The target is a four helix bundle protein from Bacteroidota, possibly a single domain of it.

Target sequence: MSELLRPDISVYQHAITVAGEVFCLTCKLPIQQRFVLTSQLRRSIILVCNRLSAVANSDTKLSLKRNSELFIRVYAEIKTQIKMSQFLGHFKPEELITLEHCLDNILLFCQGNLEYTRN

Starting minibinder sequence: MKKKKESISEEISELFKEIQELLEIVNKLRKEQEKINEKGGDSKDGKKDIKKLNKKQEYYEKKILDIIAKLKKLVFN

Predicted complex (target, then binder):
């Protein structure tokens, strides 16, 4: 499968679900106890959506590769932030199922783009 | 003349820029709250200041959630 992959409505549905889950989960924490990790997680989700827009507007294999690589770095940061949040006891694993599922689907989309650009 | 589209992609990008701006306000309020807590937020004045910041933060977080609801309508309906 060598065709250029573009975000379709399904990828945006996953991204917006991720944004909703992150804000809802982080808003459940008492305001006095929200911390740098919560702020980083919220910002990382906005970066995810901005990276998808950049991927959608990529006109060359080079720009598609670069924008997909930038997304994957943000994804790795979010996974780390989620694991730290679980370790600190802020969220239970069952509260994170939808969030992680949607992130993983966006990752699969971007990995397909990277595979395309390597050829 | 019509732009190359993804008109949904452009609208989504604009709404997330609005969220980003609101999030920066929320983060400034959170940082102010942290400074008050470091100075002994248990004092009478500290508790009053924290309540004020909490209300402002909740207001902007509600606005962010309203934008997320718009985004959901855009892509699910």
């Amino acid at each position: 499968m060598s065709e250029l992959l573009r975000p379709d409505i399904s990828v945006y549905q996953h991204a917006i679900t991720v944004a909703g889950e992150v804000f809802c989960l982080t808003c459940k924490l008492p305001i006095q106890q929200r911390f740098v990790l919560t702020s980083q997680l919220r910002r990382s989700i906005i970066l995810v959506c901005n990276r998808l827009s950049a991927v959608a507007n990529s006109d060359t294999k080079l720009s598609l590769k670069r924008n997909s690589e930038l997304f994957i770095r943000v994804y790795a940061e979010i996974k780390t932030q989620i694991k730290m949040s679980q370790f600190l006891g802020h969220f239970k694993p069952e509260e994170l199922i939808t969030l992680e599922h949607c992130l993983d689907n966006i990752l699969l989309f971007c990995q397909g783009n990277l595979e395309y650009t390597r050829n | 003349m019509k732009k190359k589209k993804e008109s949904i992609s452009e609208e989504i990008s604009e709404l997330f820029k609005e969220i980003q701006e609101l999030l920066e306000i929320v983060n400034k309020l959170r940082k102010e709250q942290e400074k008050i807590n470091e100075k002994g937020g248990d004092s009478k004045d500290g508790k009053k200041d924290i309540k004020k910041l909490n209300k402002k933060q909740e207001y902007y977080e509600k606005k962010i959630l309203d934008i997320i609801a718009k985004l959901k309508k855009l892509v699910f309906n």

Every structure here is a computed model, and every binding outcome is predicted from those models rather than measured.

## Variant 1

What does Lys4Arg/Ser9Arg/Gln20Met/Asn54Asp do to the starting binder? Predicted affinity falls. Met20 settles against the target's Ile46 and Leu47, but Asp54 nearly loses the target's Ile31. Binder Phe16 and Ile19 also leave target Ile16 and Phe23, losses that may outweigh the gain. The starting design remains the parent.

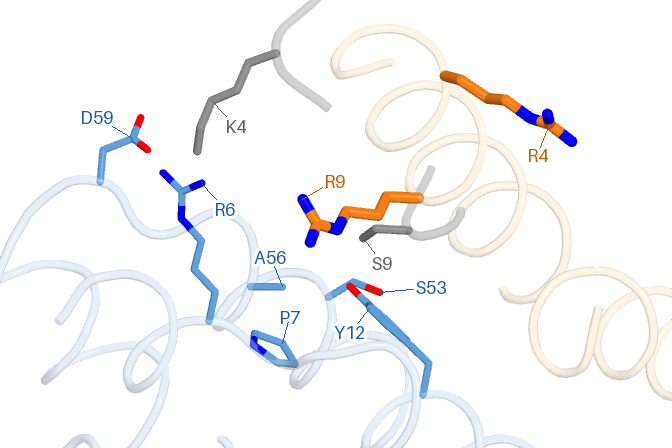
Ser9Arg and Lys4Arg near target Arg6, Tyr12 and Ser53, with old side chains gray, new ones orange and target residues blue. Here and below, any dashes link polar atoms that lie close in one sampled model; a bond that most other predictions lack is treated as absent in the text.

## Variant 2

How does Glu6Pro/Glu61Ala fare? It is predicted to bind far worse, with no reliable placement on the target. Glu61, on the binder's second helix, forms salt bridges with target Arg34 and Arg42, which alanine cannot do. Position 6 has no steady contact, though proline could disturb the first helix.

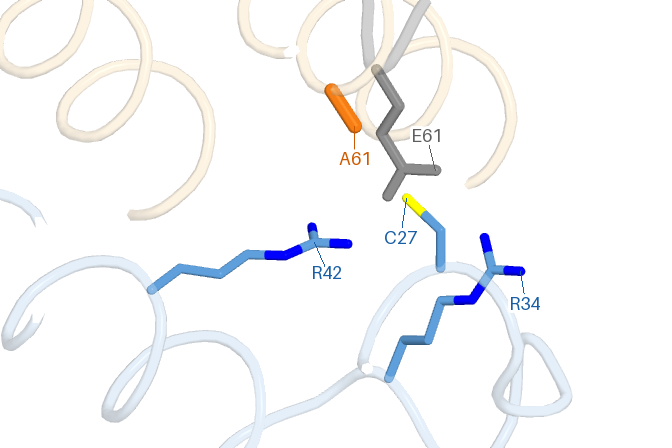
Glu61Ala with target Cys27, Arg34 and Arg42.

## Variant 3

What about Gln33Val/Glu61Ser? The modelled interaction gets much weaker, and again the complex is uncertain. Valine replaces a glutamine that touches target Ile31, while serine is short and uncharged. Both this variant and the last remove the acid at binder position 61, suggesting that its charge matters.

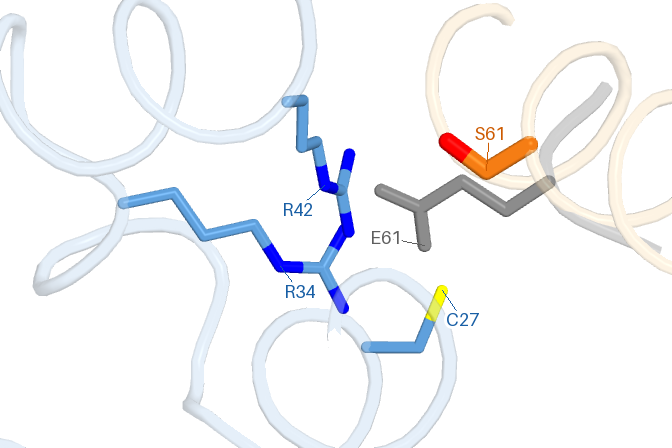
Glu61Ser with target Cys27, Arg34 and Arg42.

## Variant 4

What follows from Lys5Glu/Arg30Glu/Asn54Trp/Val75Ala? Predicted affinity rises. Binder Arg30 lay against target Arg34, pairing like charges, whereas Glu30 hydrogen bonds to target Ser39. Trp54 keeps the contact with target Ile31, and Ala75 gives up valine's packing but keeps the backbone hydrogen bond to target Gln13. Less charge repulsion is a plausible explanation, although no substitution is isolated. This becomes the parent.

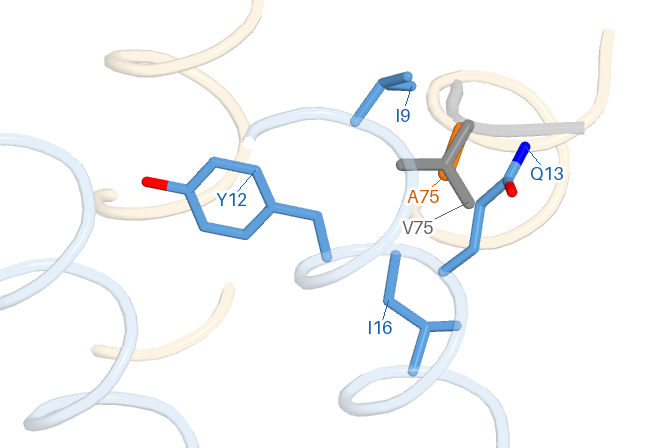
Val75Ala with target Ile9, Tyr12, Gln13 and Ile16.

## Variant 5

How does the new parent respond to Ile12Val/Leu23Val/Glu30Lys/Ile68Val? The modelled interaction gets far weaker, leaving no dependable arrangement. The valines shorten side chains that meet the target's Tyr12, Phe23 and Ile46, among others. Lys30 also returns a positive charge to an arginine-rich area. Either effect could contribute.

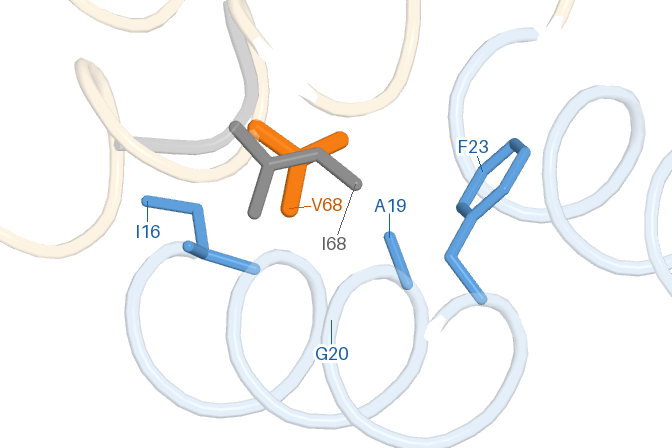
Ile68Val with target Ile16, Ala19, Gly20 and Phe23.

## Variant 6

What comes of Leu23Asp/Asn27Lys/Lys62Asp? The modelled interaction gets stronger. Leu23 rested against the target's Phe23, Arg42, Arg43 and Ile46. Asp23 still touches Ile46 and forms a salt bridge with Arg43, probably a better match for this charged patch. Lys27 lies along that arginine as asparagine did, and Asp62 makes no steady contact. All three carry forward in the new parent.

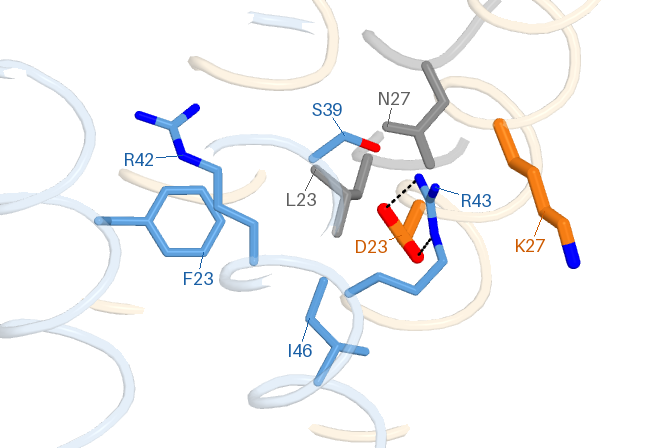
Leu23Asp and Asn27Lys with target Phe23, Arg42, Arg43 and Ile46.

## Variant 7

Where does Glu6Ser/Glu58Gln leave the design? Predicted affinity is about the same. Binder position 6 stays clear of the target, and position 58 only grazes target Arg34 either way. Binder Glu61 loses its salt bridge to Arg34 but retains Arg42, so the former may be dispensable. The parent stays.

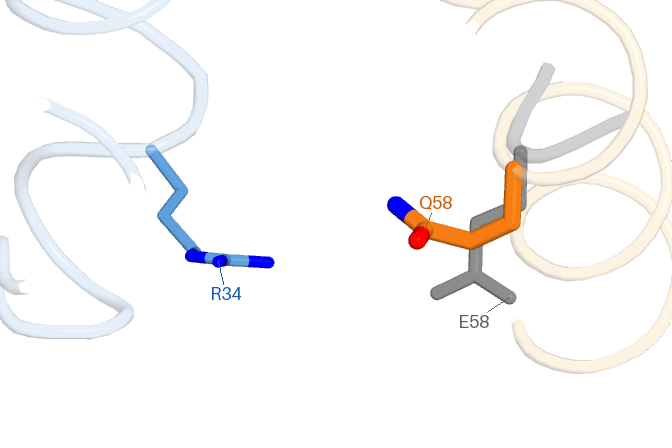
Glu58Gln beside target Arg34.

## Variant 8

What happens with Ser9Val/Trp54Tyr/Phe76Ser? It is predicted to bind worse. Val9 still meets target Tyr12, and Tyr54 trades target Arg34 for Gln32. Ser76 hardly reaches target Gln13, which the larger ring leaned against. Binder Phe16 also loses target Tyr12 and Asn50, so the cost may be spread across several sites.

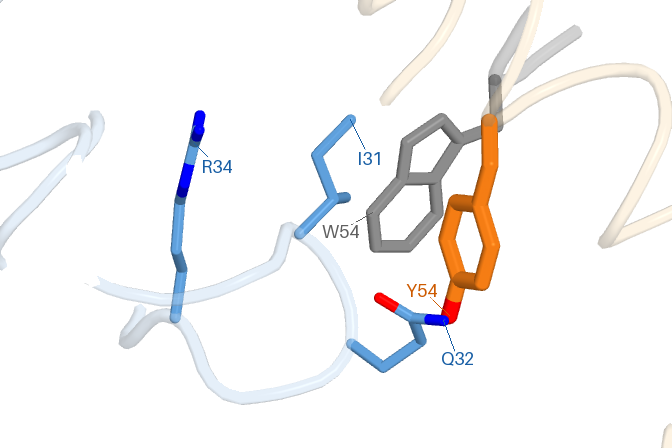
Trp54Tyr with target Ile31, Gln32 and Arg34.

## Variant 9

What is the effect of Lys17Arg/Leu71Glu? Predicted affinity falls. Arg17, like the lysine, only brushes target Asn50. Glu71 still touches target Ile16, but puts a charge against a nonpolar side chain that leucine probably suits better. Binder Phe16 again loses its contacts with target Tyr12 and Asn50.

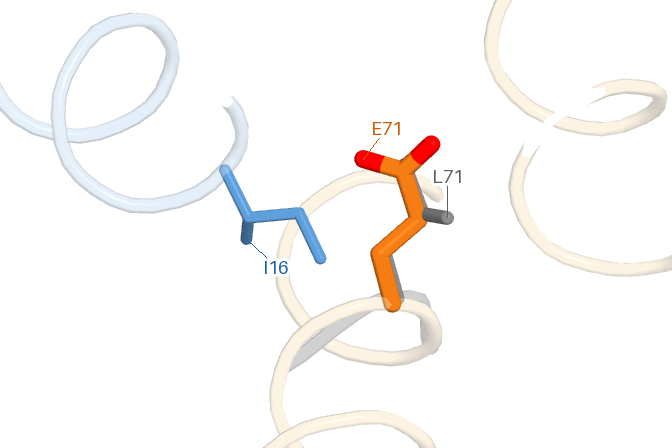
Leu71Glu beside target Ile16.

## Variant 10

How does Glu5Asp/Phe16Asp/Lys72Tyr compare with the parent? It is predicted to bind far worse, and its position on the target is unresolved. In the parent, Phe16 nestles among the target's Tyr12, Ile16 and Cys49. A small, charged aspartate in that nonpolar spot is the likeliest cause, though the other substitutions alter residues touching target Ile9 and Ile16.

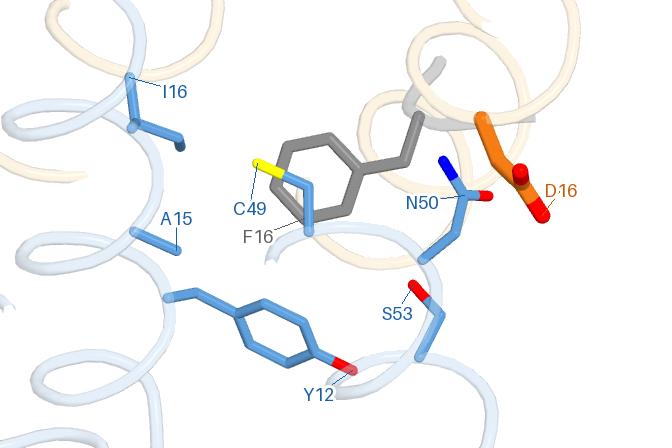
Phe16Asp, with the variant laid onto the parent's pose, near target Tyr12, Ile16, Cys49 and Asn50.

## Variant 11

What does Glu6Tyr/Ile12Val/Ile68Gly bring? Predicted affinity drops sharply, and the binder shifts. Tyr6 makes no steady contact, and Val12 keeps target Ile16 but loses Tyr12. Gly68 has no side chain to replace isoleucine against target Ala19 and Phe23, and glycine also tends to destabilize helices. Lost nonpolar packing on both binder helices probably contributes.

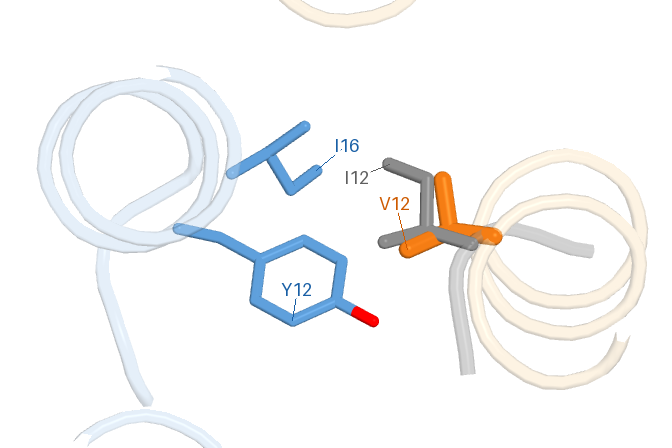
Ile12Val, with the old binder laid onto the new pose, beside target Tyr12 and Ile16.

## Variant 12

And Glu6Asp/Ile12Leu/Gln33Thr/Glu58Asn? The modelled interaction gets much weaker as the binder moves. Isoleucine at position 12 reaches both Tyr12 and Ile16 of the target, but leucine reaches only Tyr12, hinting that shape matters here. Thr33 loses the glutamine's contact with target Phe35, while Asp6 and Asn58 have no steady partners.

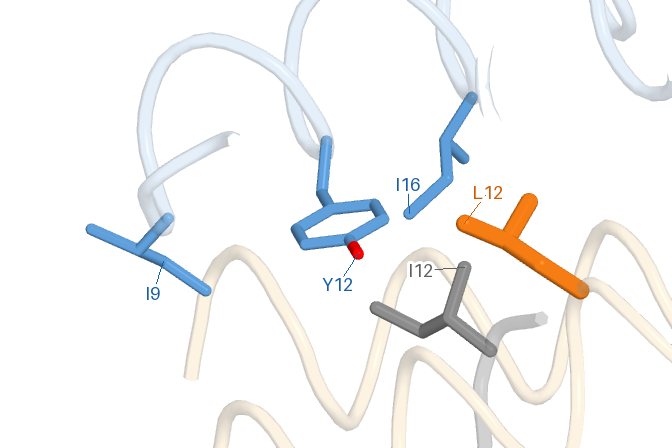
Ile12Leu with target Ile9, Tyr12 and Ile16.

## Variant 13

What results from Glu5Phe/Glu30Arg/Glu58Asp/Leu71Phe? Predicted affinity falls steeply, with no trustworthy complex. The parent's Glu30 touches target Phe35, hydrogen bonds to Ser39 and pairs with Arg43. Arginine would turn that attraction into repulsion. The starting design did accommodate Arg30, however, so the new rings at positions facing target Ile9 and Ile16 may share the blame.

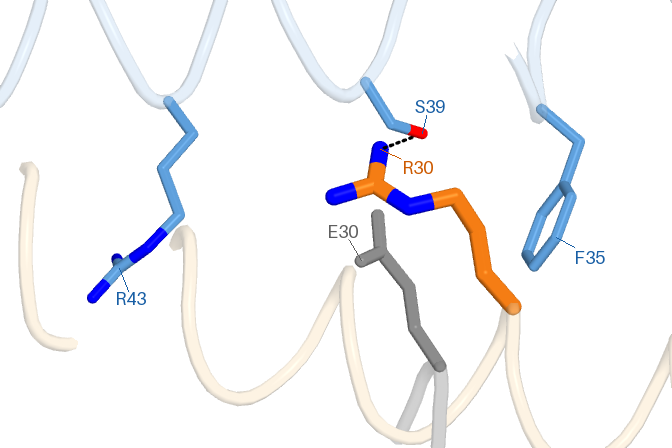
Glu30Arg with target Phe35, Ser39 and Arg43.

## Variant 14

What does Glu61Asp/Ile68Thr/Ala75Ser/Phe76Trp change? The variant is predicted to bind far worse, in a shifted position. Asp61 preserves the salt bridges, but Thr68 exchanges target Ala19 and Phe23 for Gly20. Ser75 and Trp76 leave target Gln13, the serine for Arg6 and Thr17, the tryptophan for Leu4, Leu5 and Thr98. These new contacts apparently fail to compensate.

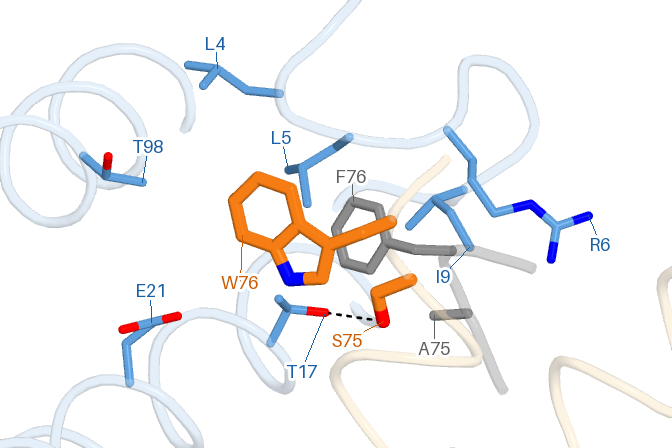
Phe76Trp and Ala75Ser, with the old binder laid onto the new pose, near target Leu4, Leu5, Arg6, Thr17 and Thr98.

## Variant 15

How does Gln57Leu/Ile64Val/Leu65Gln perform? The modelled interaction gets far weaker. Leu57 gains packing against target Ile31 and Phe35. However, binder Ile64 and Leu65 both covered target Phe23, and now the smaller Val64 remains while polar Gln65 loses the ring. Thinner cover over this aromatic side chain may explain the loss.

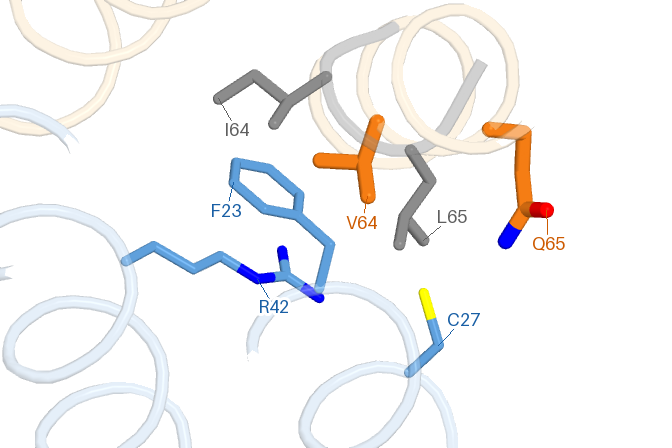
Ile64Val and Leu65Gln, with the old binder laid onto the new pose, near target Phe23, Cys27 and Arg42.

## Variant 16

What happens with Glu34Met/Trp54Asn? This variant is predicted to bind better. Binder Glu34 had no steady contact, whereas methionine lays its flexible, nonpolar side chain against target Phe35. Asn54, the starting residue, replaces tryptophan's packing against target Ile31 and Arg34 with a hydrogen bond to Arg34. Either could help, and both pass into the new parent.

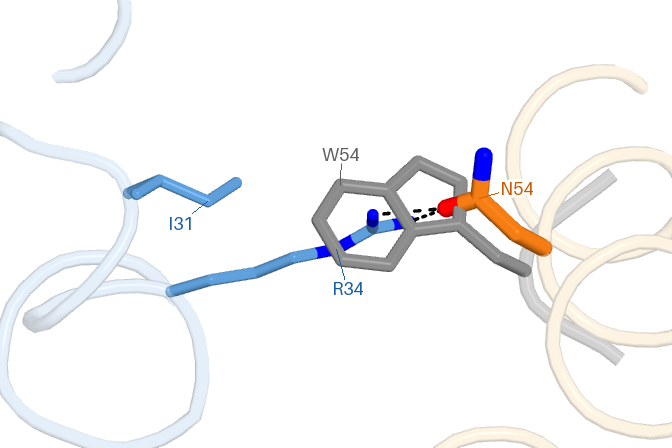
Trp54Asn with target Ile31 and Arg34.

## Variant 17

What does Phe16Leu/Glu30Gln/Gln33Glu/Leu71Tyr do? Predicted affinity falls greatly, and the binder repositions. Leu16 leaves target Tyr12 and Ile16, sitting instead by Ile46, Cys49 and Asn50, while Tyr71 scarcely reaches Ile16. Gln30 loses target Ser39 and Arg43, and Glu33 moves from target Phe35 to Ile31. Binder Asp23 loses its salt bridge too, so both packing and charge pairing seem to suffer.

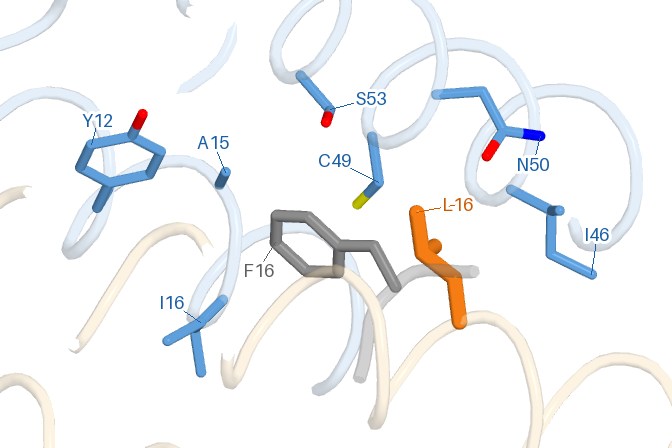
Phe16Leu with target Tyr12, Ile16, Ile46, Cys49 and Asn50.

## Variant 18

How does Ser13Gln/Gln33Ile/Asn54Trp turn out? The modelled interaction is essentially unchanged. Binder Gln13 swaps serine's hydrogen bond with target Ser53 for bonds to Tyr12 and Asn57. Ile33 and Trp54 both meet target Phe35, but binder Met34 loses that ring and the Asn54 hydrogen bond disappears. Gains and losses may cancel, and the parent stays.

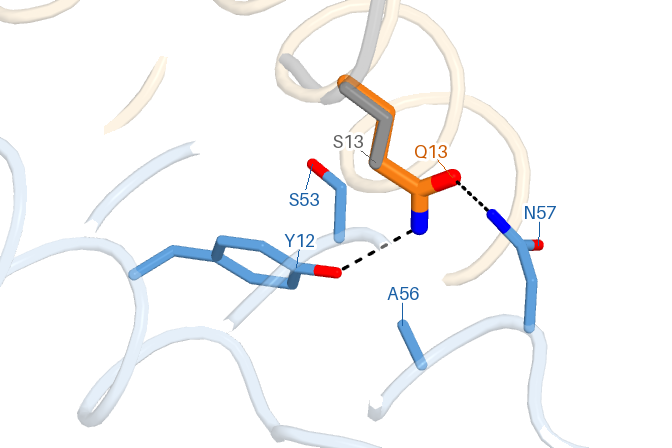
Ser13Gln with target Tyr12, Ser53, Ala56 and Asn57.

## What the predictions favor

The best design overall is variant 16, which is predicted to bind far better than the start and has a confidently modelled interface. It carries Lys5Glu/Leu23Asp/Asn27Lys/Arg30Glu/Glu34Met/Lys62Asp/Val75Ala.

Final sequence: MKKKEESISEEISELFKEIQELDEIVKKLEKEQMKINEKGGDSKDGKKDIKKLNKKQEYYEDKILDIIAKLKKLAFN

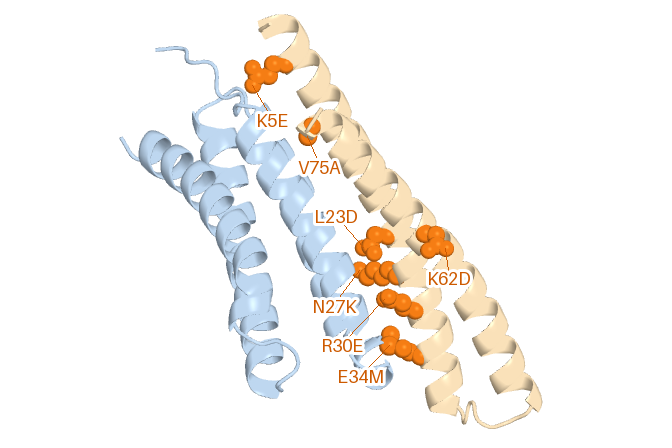
The final complex, with the target pale blue, the binder pale orange and side chains that differ from the start as orange spheres.

Because substitutions came in groups, preferences at single positions are inferences. The predictions favor a nonpolar center: binder Ile12 and Phe16 against target Tyr12 and Ile16, binder Leu71 beside that same isoleucine, and binder Ile64, Leu65 and Ile68 over target Phe23.

Next to it, they favor acids facing the target's arginines, with binder Asp23 and Glu30 at Arg43 and binder Glu61 at Arg42. Toward the edges, binder Met34 suits target Phe35, and binder Ala75 and Phe76 suit target Gln13. Binder positions 13, 33 and 54 appear to allow alternatives.

The changes to avoid are shrinking or reshaping the central nonpolar side chains, making them polar or charged, and removing or reversing the negative charge at binder positions 30 and 61.